# A helical minibinder against SepF

The starting design was a 76-residue minibinder that laid its first and fourth helices against a mostly helical surface of SepF, a cell division protein from Methanopyri.

Target sequence: MKKIFGEGENSKGPMLEDFLEEEEEERTQHPKVTIIVSRVQEPSDLEELMNELYQGNVLILDVKPLLDRDGHEDIIQELKRTAVSLGGFVGVIKDTVLLVTSDSVDIERRG

Starting binder: SAEALVAKYRRKLLAFVRDNPLPGSKEAAEAMAKLGEDEFLEAAEAFRKKVTGPLSKRTFDYLIRKYKKAVKKARQ

Here is the predicted structure of the unmutated complex.
Amino acid sequence: MKKIFGEGENSKGPMLEDFLEEEEEERTQHPKVTIIVSRVQEPSDLEELMNELYQGNVLILDVKPLLDRDGHEDIIQELKRTAVSLGGFVGVIKDTVLLVTSDSVDIERRG
Amino acid sequence: SAEALVAKYRRKLLAFVRDNPLPGSKEAAEAMAKLGEDEFLEAAEAFRKKVTGPLSKRTFDYLIRKYKKAVKKARQ
């Protein structure tokens, strides 16, 4: 069987994934932390936000819209386990707003 | 260093297994902690097949990927 192949099939430049991983390592060595403030409308929003947590960024999440959906307790519990396993924290700031961190920051309560 | 990254992601994977709500997860983590790099990876991949929940699956896949890359880099 004769194969007709397009060019650049397997010899693209450095893969995007490799660039992203390199950037993650540089960020860890020179810690800049971005605080992502977002409203969570559905579970898939949390799945996308996990990348920010893996990068050591901080999430401030209003999960009020999520509370109306079936299974919201399960996914919030997963979020908590994930953050804790990464060395971080999940806590309620107020009402339905969560603070979610990894091991990139410490949290100190005063008052 | 690549060795520091191996240790880092090994530790995070162990914590993620240990804290998983599946029965026997703490015992699995204790057993995994004694394994060499290749056996540790095999055990992590086996445990991953039992994991449920979309955030947990995503996190496990992320940690396994980072561990594998760190080990590969350390062996260069």

Binder helix 4 supplied most of the interface. Its L55 sat in a pocket formed by target L46, E47, M50, I75, E78 and L79, while its R58, T59 and Y62 gathered around target Y54. From helix 1, F16 met target T82 and S85, and K12 formed a salt bridge with target D103. However plausible they seem, all structures and binding effects described here were computed, not measured.

## Helix 1 beside target S85

In the first round, A15→T was predicted to be beneficial. Alanine had only grazed target S85, whereas threonine rested against it, and binder K12 and F16 also gained contacts. A closer fit of helix 1 may explain the gain. This variant became the parent, the best design so far and the basis for the next substitution.

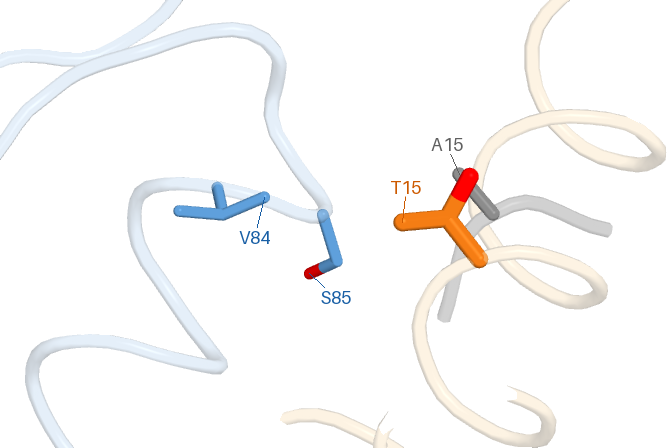
A15→T beside target V84 and S85, with the old side chain gray, the new one orange and target residues blue. Throughout, dashed lines are the polar contacts of just the one model drawn; the text follows the consensus of the predictions, so the two can differ.

K12→N was predicted to boost binding and was carried forward. Asparagine stayed against target S85 but gave up lysine's salt bridge to D103 and its hydrogen bond and packing with L86. Binder R65 gained a salt bridge to target E21, but the contacts do not readily explain the improvement.

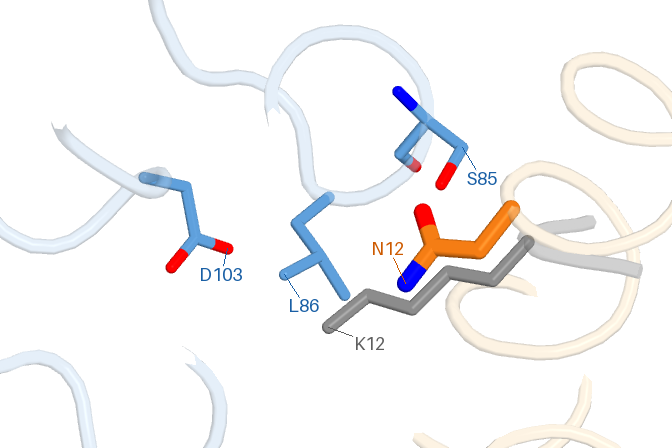
K12→N with target S85, L86 and D103.

## Polar side chains of helix 4

R58→M was predicted to be neutral, so the parent stayed. Methionine lost arginine's hydrogen bond to the target E47 backbone, kept contact with E47 and M50, and bonded to Y54 through its own backbone. The positive charge therefore seemed dispensable.

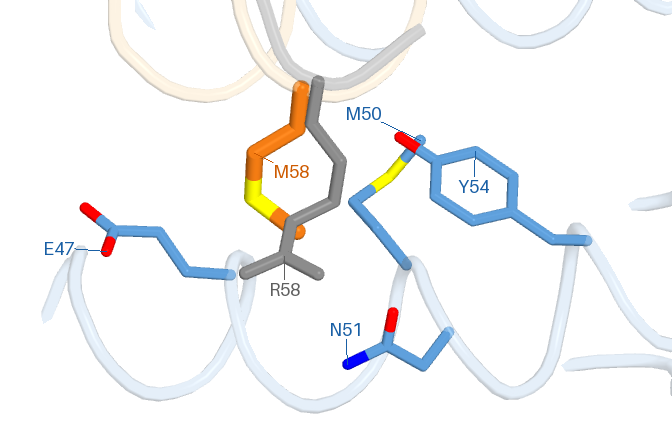
R58→M among target E47, M50, N51 and Y54.

With T59→V, the modelled interaction got far weaker. Valine has nearly the shape of threonine, with a methyl in place of the hydroxyl. It touched target T82 and L86 but lost the side-chain hydrogen bonds to Y54 and T82, and helix 1 shed contacts too. This site probably rewards a hydrogen-bonding group.

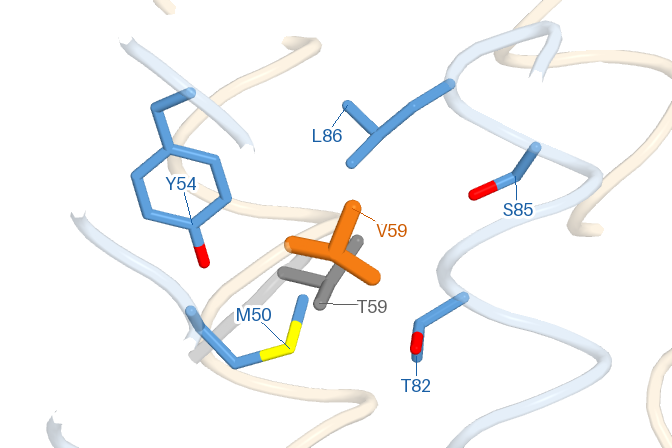
T59→V near target Y54, T82 and L86.

S56→K was predicted to diminish binding sharply. The backbone hydrogen bond to target E78 survived, but the one from serine's hydroxyl was lost, and helix 1 again loosened. Lysine lay against E78 without forming a salt bridge, suggesting that opposite charge could not replace a short, well-placed donor.

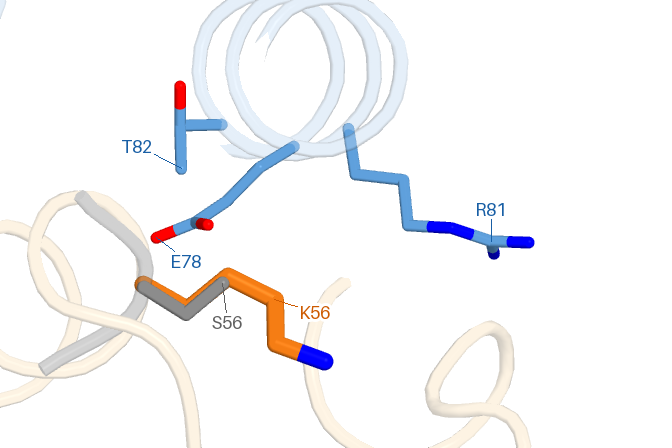
S56→K beside target E78, R81 and T82.

## Helix 1 and the loop near target R81

The substitution F16→E was predicted to be strongly deleterious. Phenylalanine had covered target R81, T82 and S85, but with glutamate the binder could not be placed reliably. Partly burying a negative charge may be costly here, though no dependable contacts were available to check this.

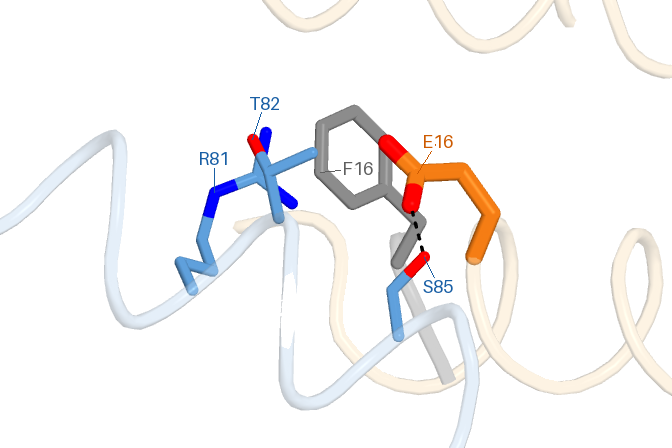
The site of F16→E, with target R81, T82 and S85.

In the loop, P21→V weakened the modelled interaction. Proline had leaned on target R81, which valine scarcely reached, and binder F16 lost touch with target T82. The rigid proline ring may have held the loop against the target.

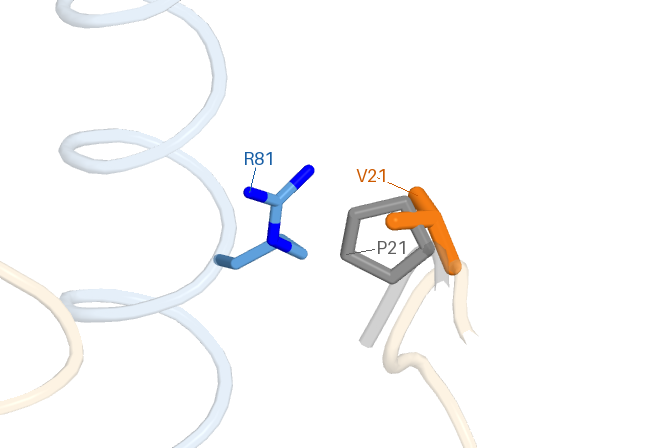
P21→V next to target R81.

## Along helix 4

L55→P was predicted to cause a large loss of binding. Leucine had filled the target pocket and made a backbone hydrogen bond to E78; the proline variant gave no trustworthy arrangement of the complex. Proline has less reach and lacks an amide hydrogen, so it plausibly compromised both roles.

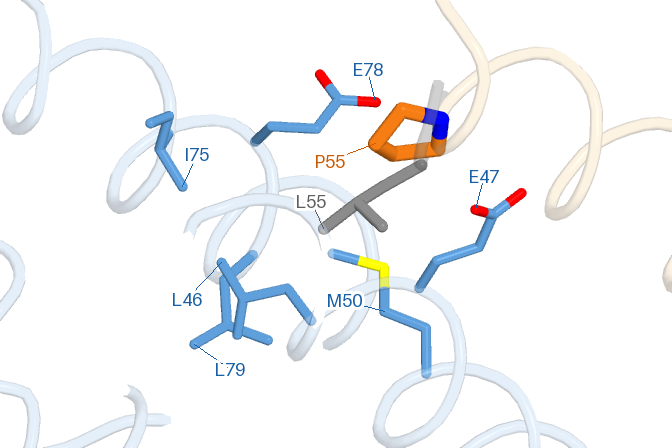
The site of L55→P, with target L46, E47, M50, I75, E78 and L79.

For Y62→R, the prediction was deleterious. Arginine stayed against target Y54 and gained a salt bridge to E24, but lost tyrosine's hydrogen bond to the Y54 backbone. Binder F16 and R58 also lost contacts, and the new ion pair apparently did not compensate.

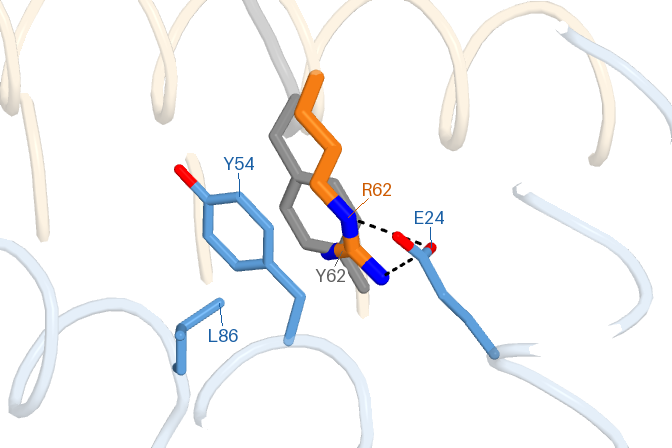
Y62→R with target E24, Y54 and L86.

P54→V left predicted binding about the same and was not kept. Like proline, valine touched target E47, and it added a backbone hydrogen bond to E78, presumably through its free amide hydrogen. The extra bond brought no evident advantage.

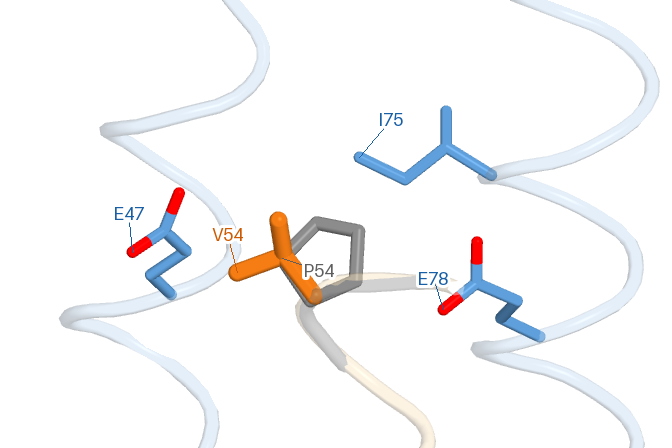
P54→V near target E47, I75 and E78.

## Helix 1 near target V84

D19→L was predicted to be neutral, leaving the parent unchanged. Leucine settled against target R81 and V84, which aspartate had only brushed. Meanwhile, binder F16 withdrew from target R81 and T82, and binder R65 lost its salt bridge, so gains and losses may have cancelled.

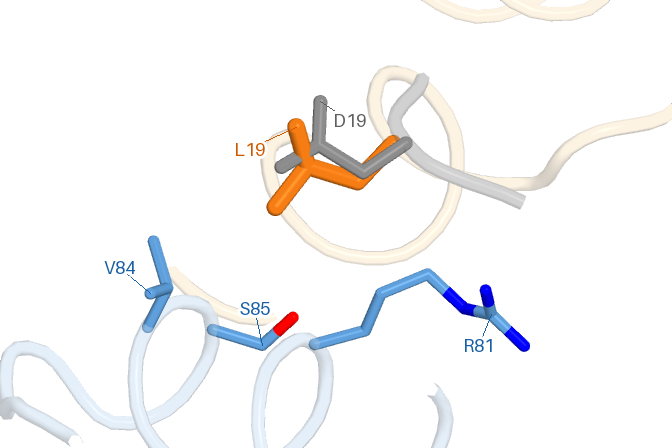
D19→L beside target R81, V84 and S85.

## The pocket around binder position 55

L55→F made the modelled interaction much weaker. Phenylalanine kept contact with target E47, M50 and E78 but lost L46, I75 and L79, along with the backbone hydrogen bond. Its flat ring probably could not enter the pocket as branched leucine did.

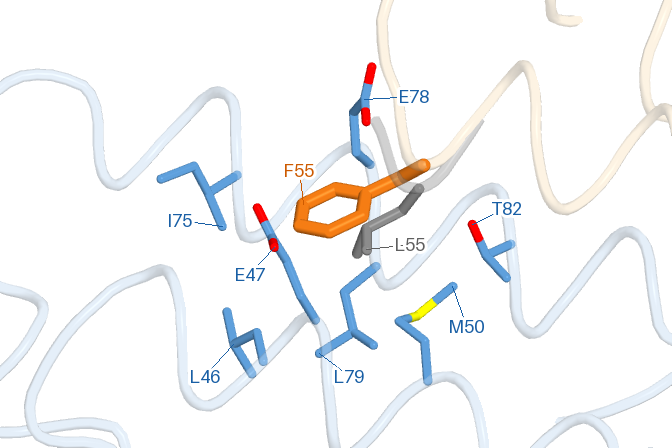
L55→F among target L46, M50, I75, E78 and L79.

L55→Y was likewise predicted to be strongly deleterious. Tyrosine retained the backbone bond to target E78 and added a hydrogen bond to the P43 backbone, but lost E47 and L79. Binder P54 and R58 lost contacts with either aromatic residue, suggesting that the extra bulk disturbed the seating of helix 4.

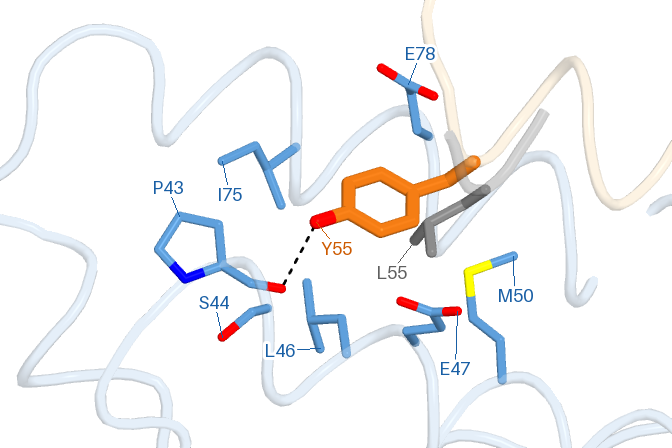
L55→Y with target P43, L46, M50, I75 and E78.

## The target-facing side of helix 1

N12→H was predicted to diminish binding. Asparagine had touched only target S85; histidine added contact with L86 and a hydrogen bond to the S85 backbone. Since lysine had also reached further and fared worse, a compact side chain may suit this position, although the contacts do not show why.

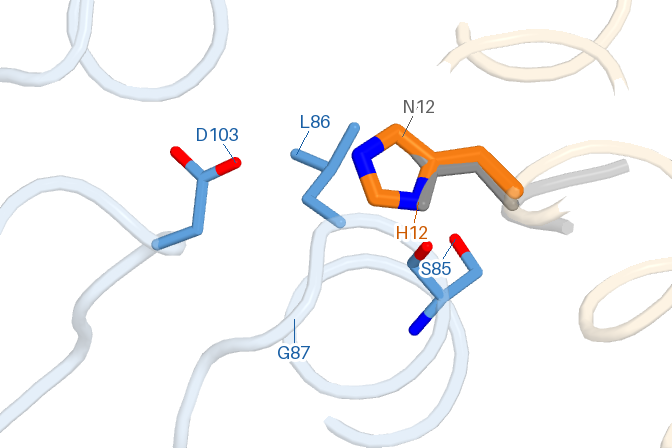
N12→H beside target S85, L86, G87 and D103.

With F16→A, the modelled interaction got stronger, and this variant became the parent. Alanine gave up the ring's packing against target R81, T82 and S85, only skimming the last. Lost contacts cannot by themselves explain a gain. Perhaps a small, uncharged residue let the helices settle more easily than a bulky ring or a carboxylate did.

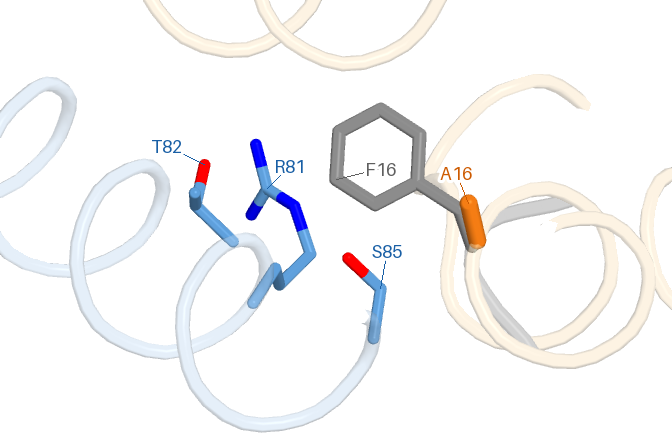
F16→A facing target R81, T82 and S85.

## Helix 4 around target Y54

On this parent, R58→E was predicted to be neutral and was not retained. Glutamate lost the hydrogen bonds to target E47 and N51, still lay against M50 and Y54, and bonded to Y54 through its backbone. Arginine, methionine and glutamate all touched target M50, so their aliphatic stems may matter more than charge.

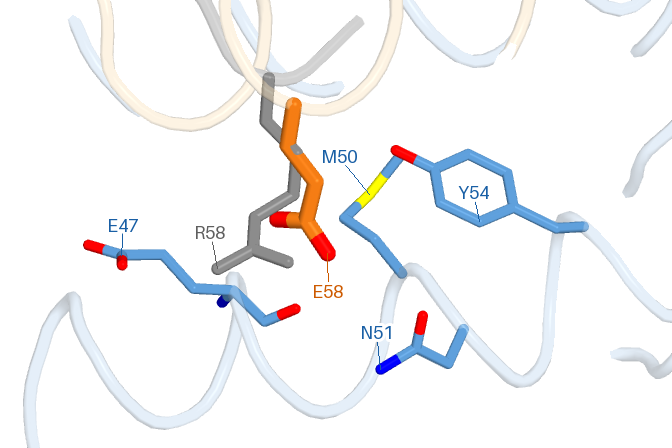
R58→E with target E47, M50, N51 and Y54.

T59→Y produced no clear change in predicted binding, so threonine stayed. Tyrosine kept contact with target Y54 and T82, extended to S85 and L86, and traded threonine's side-chain hydrogen bonds for one to S85. Elsewhere, binder K8 lost its salt bridge to target D103. Given valine's result on the earlier parent, a hydroxyl seemed more important here than size.

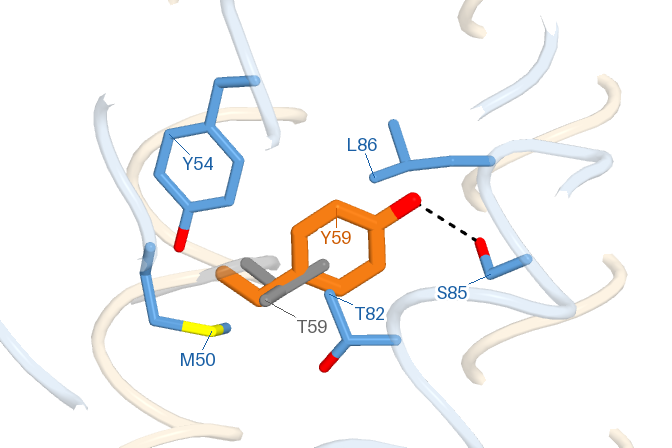
T59→Y among target Y54, T82, S85 and L86.

## The whole interface

The best design overall carried K12→N/A15→T/F16→A and was predicted to bind far better than the start.

Final binder: SAEALVAKYRRNLLTAVRDNPLPGSKEAAEAMAKLGEDEFLEAAEAFRKKVTGPLSKRTFDYLIRKYKKAVKKARQ

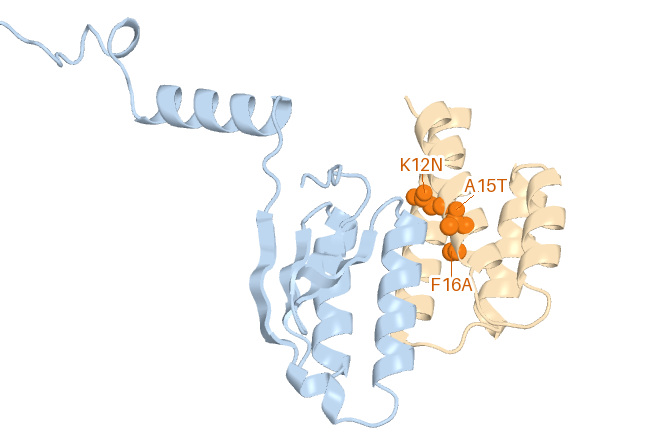
The final complex, with the target pale blue, the binder pale orange and the side chains of K12→N/A15→T/F16→A as orange spheres.

For this target, the predictions favored an interface carried by binder helix 4: leucine at 55 to fit the hydrophobic pocket, serine at 56 to bond with target E78, a hydroxyl-bearing residue at 59, and tyrosine at 62 against target Y54. Binder positions 54 and 58 tolerated the substitutions tried. On helix 1, the preference was for compact, uncharged residues near target S85, namely asparagine at 12, threonine at 15 and alanine at 16, followed by proline at 21 in the loop.

The predictions disfavored aromatic residues or proline at binder position 55, lysine at 56, valine at 59 or 21, arginine at 62, glutamate at 16, and lysine or histidine at 12. An added contact or salt bridge was, by itself, a poor guide to stronger predicted binding.